A binder for this site on shikimate kinase, from a Gammaproteobacteria bacterium, had to cover exposed hydrophobic side chains while accommodating the acidic and basic residues around them. The starting point was an 80-residue, three-helix minibinder. All structures and binding effects described here were computed, and none was measured in a laboratory.

Target sequence: MNIFLIGMMGSGKSSVGYSLSKHLSNTFYDLDKEVEKRFNLSIRDIFIEYGEDLFRNEENKLLKEIDLMSNLVVSTGGGIVLSEENCMILKKHKTYFLESNVEDMYERAMKRENDRPLLKGMDITQFKNLYEKRKNLYVDSATTTINVGKKSIEDLTIEIIENEKNII

Starting binder: DDDDFFDDDDADDERNRRYYRRLARRVERFLERSGDDLTSEQRELFFQFFQYGMNGGDLSSPEFRELFREVLDIYMSAYL

A model of the two together, with the target as the first chain:
């Protein structure tokens, strides 16, 4: 059984995913970093050399590989839901959509952890528009939606663990 | 970047031209698909980027490096 975390950049997917993997003694997978490892290139260099279509193709290939594995907690890229095939795979797993206030997600994404320059020049209105284009895809791809609200990483982790105990 | 002191300038120029052409092609397709989502300021940056390459600008200059990064960041934000 695998647990996937989906949502916009700034939703806390990687932090919650790492915490969750430690509580479950599962392996943590950051899908974007796994793509980087496969190419031995940064995401920026992948986009320059191969473009967005090849990045999406490799994202899909990795998701298909992970579909055959178990005992993973997987943090995904914000655009993973843009492929219908990815959405179909996500629906088959324990997929959690981390839904947060758009202003809070924007503020967190603008903090440059690990030099993620992807939001440089994007204003809150553009971020809201991006989220609105994706929101229904997240909802439809997830088995469970978690309202992030003001909860800590630990609180969110516990909420997911308790939900997994109750799904049977 | 600062350790390019012994680099072959022709090799760097070829790499920079390749990078420019690749990003320029991707941005052209991005504008066709999503250009209406951009601000006027962002569209101006894309125009400057294309004009810089067409005018034979110095692709190794700090000014172009900044412009390249800004254009790339805008393009990538739509997909990540």
């Amino acid at each position: 059984m695998n647990i996937f975390l989906i949502g916009m950049m700034g939703s806390g997917k990687s932090s919650v995913g790492y915490s969750l993997s430690k509580h479950l003694s599962n392996t943590f997978y950051d899908l974007d970093k796994e793509v980087e490892k496969r190419f031995n290139l940064s995401i920026r260099d992948i986009f320059i050399e191969y473009g967005e279509d090849l990045f999406r193709n490799e994202e899909n290939k990795l998701l298909k590989e992970i579909d055959l594995m178990s005992n993973l907690v997987v943090s995904t890229g914000g655009g993973i839901v843009l492929s219908e095939e990815n959405c179909m795979i996500l629906k088959k797993h324990k997929t959690y959509f981390l839904e947060s206030n758009v202003e809070d997600m924007y503020e967190r994404a603008m903090k440059r952890e690990n030099d993620r320059p992807l939001l440089k020049g994007m204003d809150i209105t553009q971020f809201k528009n991006l989220y609105e284009k994706r929101k229904n895809l997240y909802v439809d791809s997830a088995t469970t939606t978690i309202n992030v609200g003001k909860k800590s990483i630990e609180d969110l982790t516990i909420e997911i663990i308790e939900n997994e105990k109750n799904i049977i | 970047d600062d350790d390019d002191f012994f680099d072959d300038d022709d090799a760097d120029d070829e790499r920079n031209r390749r990078y420019y052409r690749r990003l320029a092609r991707r941005v052209e397709r991005f504008l066709e698909r999503s250009g209406d989502d951009l601000t006027s300021e962002q569209r101006e940056l894309f125009f400057q980027f294309f004009q810089y390459g067409m005018n034979g600008g110095d692709l190794s200059s700090p000014e172009f490096r900044e412009l390249f990064r800004e254009v790339l960041d805008i393009y990538m934000s739509a997909y990540l």

Binder helix 1 faced target I48 and E49, and helix 2 reached target G121 and Q126. Helix 3 and the tail lay across target I43, R44, F47 and I48. Each variant was built on the current lead, initially this design, and compared with it.

Y19R, in helix 1, was strongly favored by the calculation. The tyrosine had rested against target I48 and hydrogen-bonded to target E49. Arginine kept the I48 contact and formed a salt bridge with target D45, probably suiting a spot where a hydrophobic residue has acidic neighbors. Elsewhere, a close approach between binder R69 and the like-charged target R44 disappeared, as did a backbone hydrogen bond from binder L80. This became the current lead.

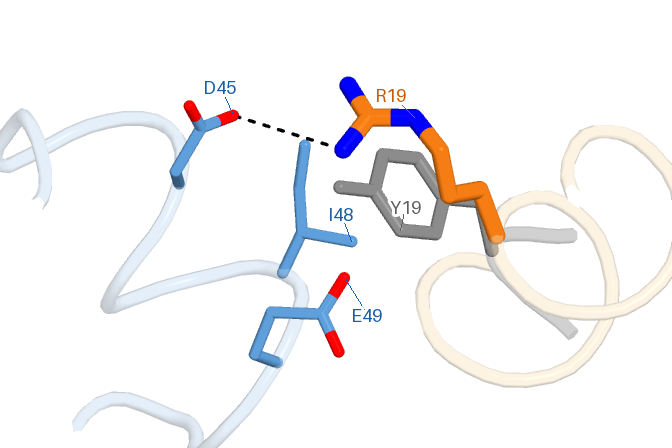
Y19R beside target D45, I48 and E49, with the old side chain gray, the new one orange and target residues blue. Only one of the repeated predictions is pictured each time, with dashes for its possible hydrogen bonds; the discussion ignores those that don't recur across predictions.

Q42N in helix 2, with F68L and D73E in helix 3, was predicted to weaken binding greatly. The original residues had supplied hydrogen bonds to target G121 and Q126, packing against target I48, and a salt bridge to target R44, respectively. The variant could not be placed reliably, so its contacts were unknown and no single edit could be blamed.

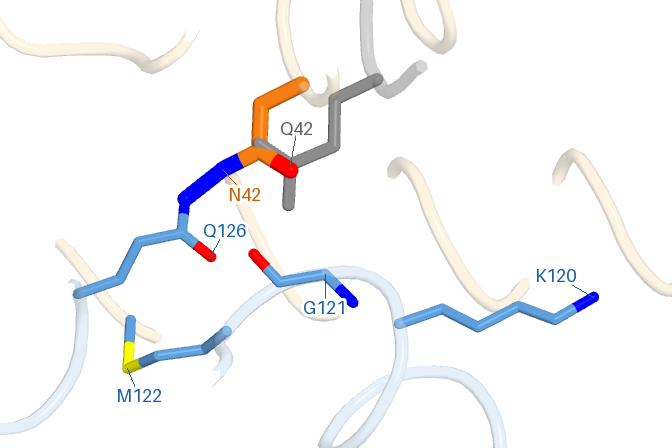
Q42N with target K120, G121, M122 and Q126.

The calculation heavily disfavored Y79A, at the end of helix 3. Alanine kept the backbone hydrogen bond to target R56 and still touched target F47, but no longer reached target E52. Binder Y75 also lost its hydrogen bonds to E52, and binder R29 its salt bridge to target D53. The ring may have both covered surface and held its neighbors in position.

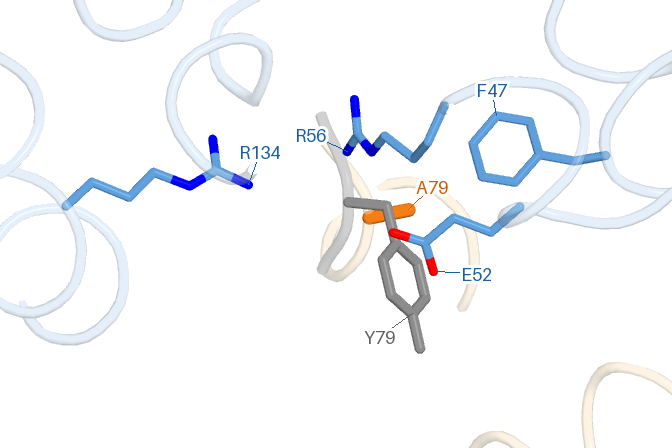
Y79A with target F47, E52, R56 and R134.

D73P brought a large predicted weakening of binding. Proline touched target L118 but gave up the salt bridge to target R44. The binder shifted, and its R19 and R29 lost their salt bridges too. Proline lacks the backbone NH that a helix needs, so distortion of helix 3 may have compounded the loss of charge.

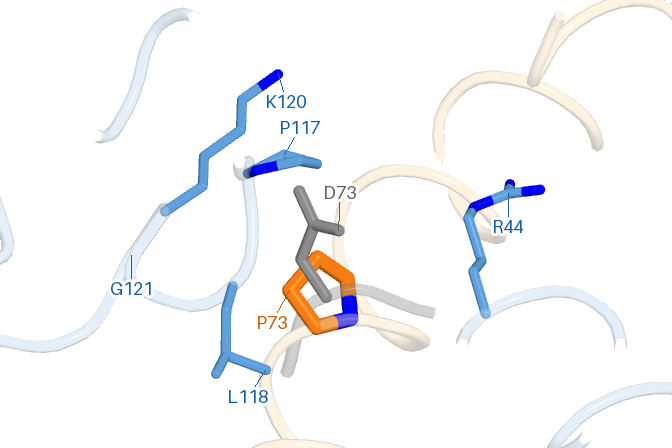
D73P with target R44, P117, L118, K120 and G121.

R33A, in helix 1, was disfavored by the calculation. The arginine had paired with target E52, whereas alanine made no lasting contact, suggesting that this acidic patch rewarded a long, positive side chain.

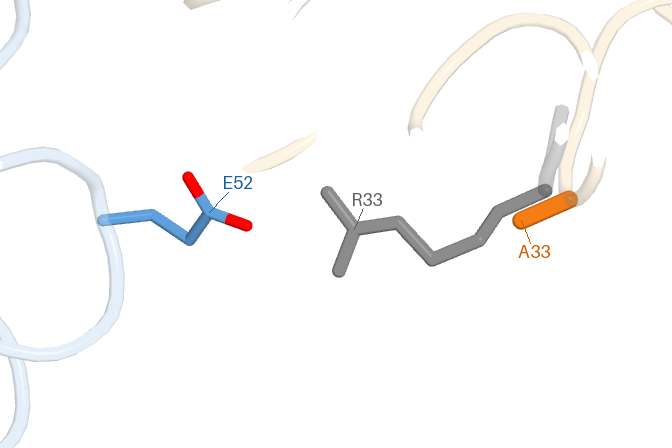
R33A with target E52.

Together, R22Q, R69V and Y75D were predicted to weaken binding sharply. Binder R22 had formed a salt bridge with target E49, R69 had only grazed target R44, and Y75 had lain against target F47 while hydrogen-bonding to target E52. No dependable binding geometry emerged. Losing an ion pair and putting an acid near E52 were both plausible costs, but they could not be separated.

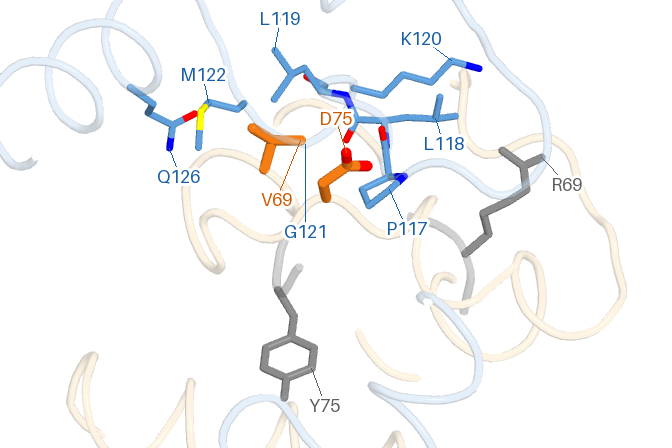
Y75D and R69V, laid onto the earlier design's pose, with target P117 through M122 and Q126.

D73N was predicted to weaken binding. Asparagine is about the size of aspartate but neutral, and it replaced the salt bridge to target R44 with no persistent contact. This tested the charge more cleanly than proline had, and pointed to the carboxylate itself as useful.

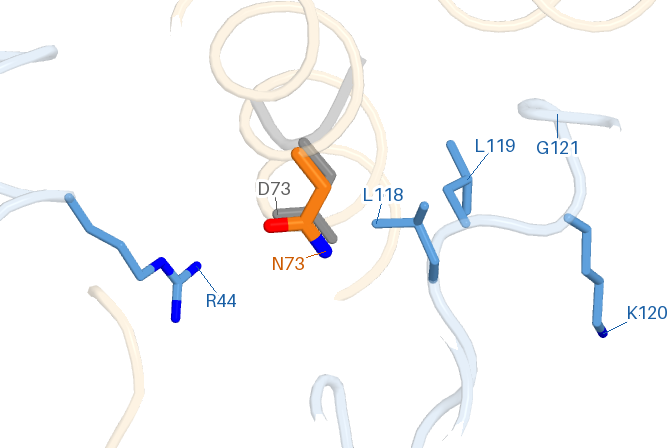
D73N with target R44 and L118 through G121.

The calculation favored S77A, in helix 3. Both serine and alanine sat against target M122, and the other change, binder R22 losing its packing against target E49, offered no explanation. A methyl group may suit methionine better than a hydroxyl does, and alanine is also the better helix former. The current lead now carried Y19R and S77A.

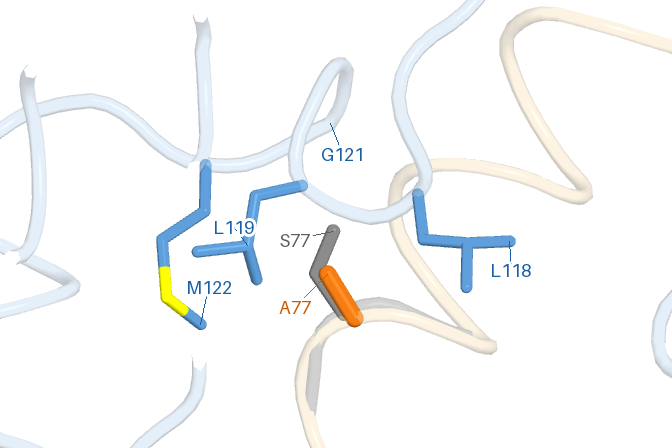
S77A with target L118, L119, G121 and M122.

D8S left predicted binding essentially unchanged. Neither residue at this early position in helix 1 engaged the target consistently, and the edit was not kept.

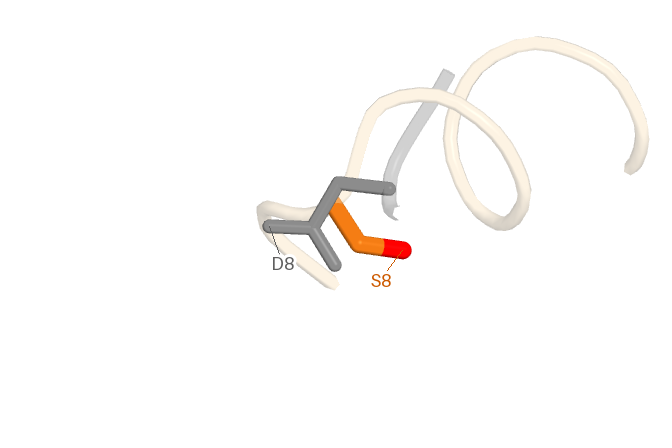
D8S, with no target residue close enough to be drawn.

R22M, R26M and L72Y were strongly disfavored as a group. Binder R22 had paired with target E49, R26 had hydrogen-bonded to the backbone of target F47, I48 and E49, and L72 had nestled against target R44 and I48. Methionine cannot reproduce those polar bonds, and tyrosine may have been too bulky, but the modelled complex was too uncertain to show what mattered.

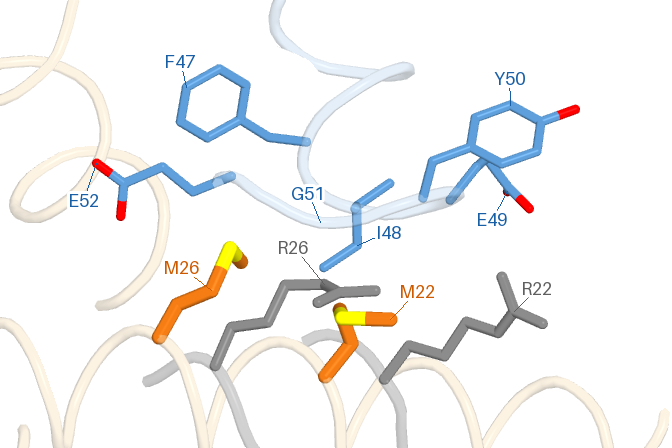
R26M and R22M with target F47 through E52.

Y79A, now on the lead containing A77, was again predicted to weaken binding greatly. This time alanine retained contact with target F47 and E52, and its backbone bonded to target R134 as well as R56. Binder Y75, however, again lost a hydrogen bond to E52, along with its packing there. Backbone bonds apparently could not make up for the missing ring.

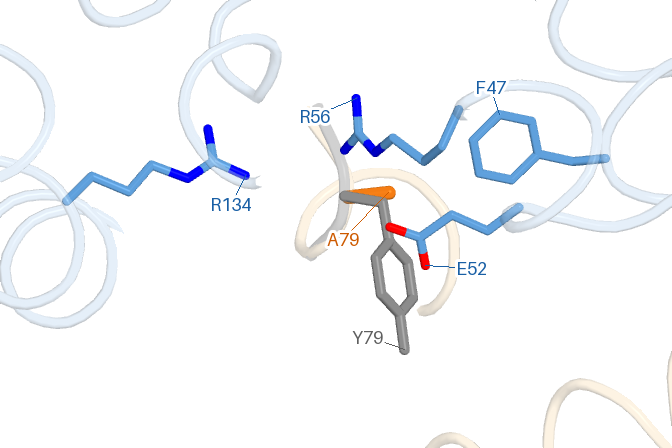
Y79A with target F47, E52, R56 and R134.

F68W, R69H and L72P, all in helix 3, were heavily disfavored by the calculation. Tryptophan kept the contact with target I48 and added a backbone hydrogen bond to target R44, while position 69 remained marginal. Proline touched I48 but lost leucine's contact with R44, and binder R19 came away from target D45 and I48. A mid-helix proline was an obvious suspect, though it was not tested alone at this position.

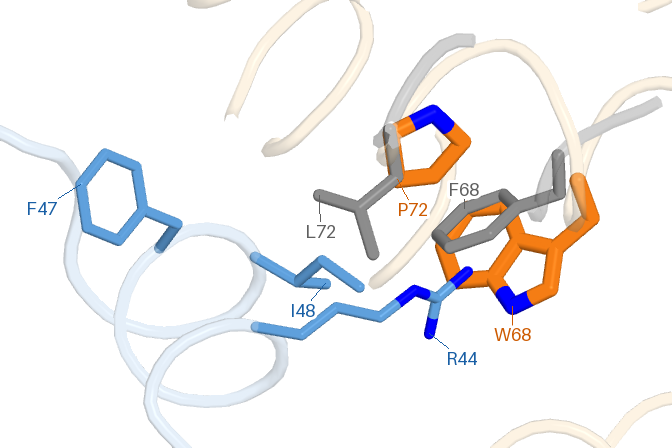
L72P and F68W with target R44, F47 and I48.

The combination of Q42E, Y75L and A78V was predicted to weaken binding. Glutamate lost the hydrogen bonds to target G121 and Q126 and sat near the like-charged target D123. Leucine still met target F47 but lost tyrosine's bonds to target E52, while valine preserved a backbone bond to target R134. Either of the first two edits could have accounted for the decline.

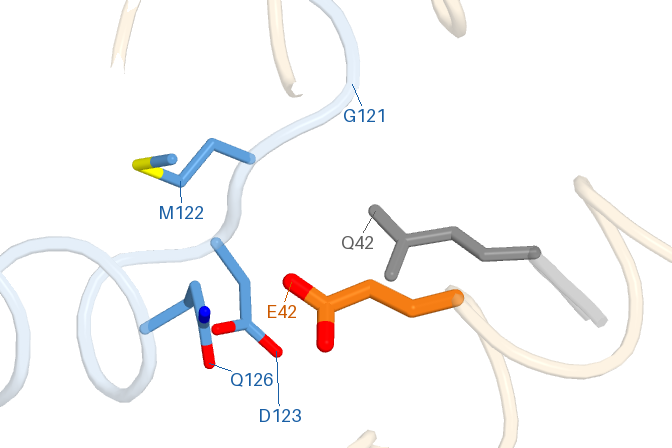
Q42E with target G121, M122, D123 and Q126.

R26H, in helix 1, made no appreciable difference to the calculation. Histidine hydrogen-bonded to the backbone of target I48 and G51, in place of arginine's bonds to F47, I48 and E49, and still lay against target Y50 and G51. Binder R33 gained a salt bridge to target D53. Either side chain seemed able to serve this stretch of backbone, and the current lead stayed as it was.

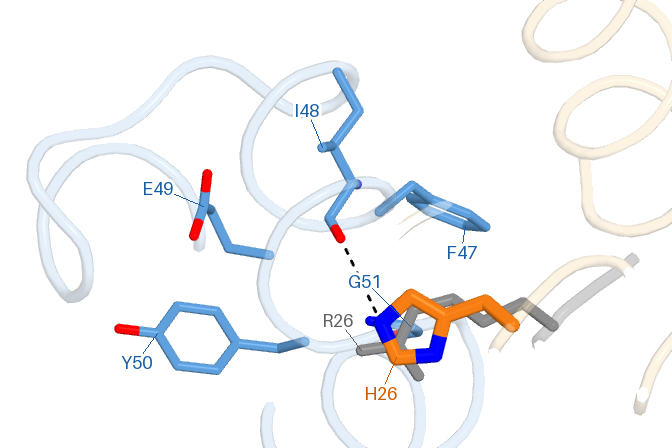
R26H with target F47 through G51.

R26H combined with R29K and R65Q was predicted to strengthen binding. Histidine made the same contacts as it had alone, and binder R33 again reached target D53. At position 29 in helix 1, lysine only brushed D53, as arginine had, and position 65 in helix 3 remained without a stable target contact. Since R26H alone had been neutral, the gain presumably involved one or both companions, but the contacts did not reveal how. All three edits were kept.

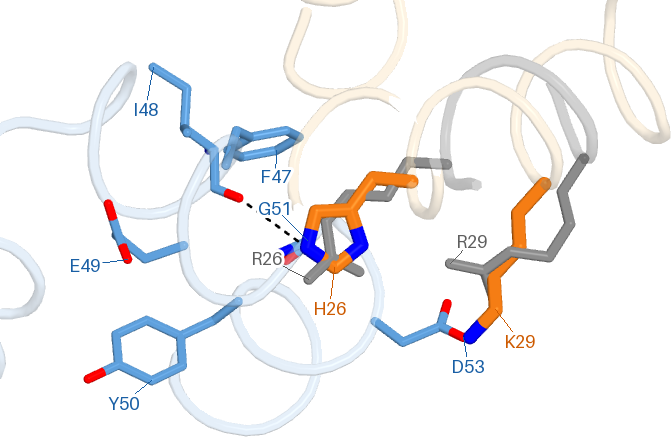
R26H and R29K with target F47 through G51 and D53.

The best design overall therefore carried Y19R, R26H, R29K, R65Q and S77A. The calculation strongly favored it over the start and modelled its interface with confidence.

Final binder: DDDDFFDDDDADDERNRRRYRRLARHVEKFLERSGDDLTSEQRELFFQFFQYGMNGGDLSSPEFQELFREVLDIYMAAYL

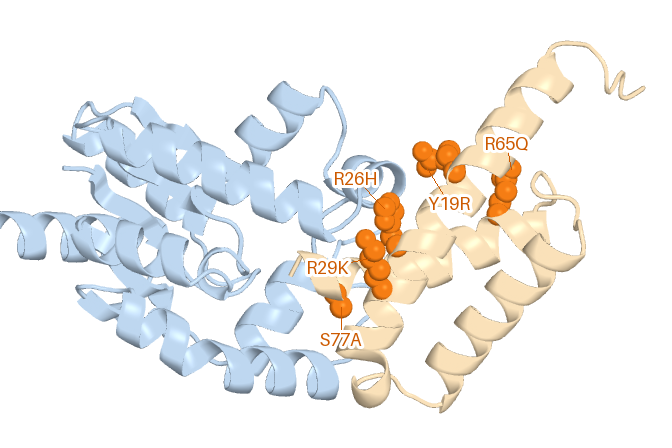
The final complex, with the target pale blue, the binder pale orange and side chains that differ from the start as orange spheres.

For this target, the predictions favor a hydrophobic center bordered by matched charges. Binder F68, L72, Y75, M76 and Y79 covered the surface around target F47 and I48, with Y79 also reaching target I43, F55 and L118 in the final model. Single edits supported a large ring at binder position 79, alanine at 77, arginines at 19 and 33 facing the target's acids, and aspartate at 73 facing target R44. Position 26 accepted arginine or histidine as a hydrogen-bond partner for the target backbone. Keeping binder R22, Q42 and Y75 also looked sensible, though they were changed only in combinations. The predictions argue against stripping the ring from position 79, removing the charges at 33 or 73, putting proline in helix 3 and, more tentatively, placing an acid near target E52 or D123.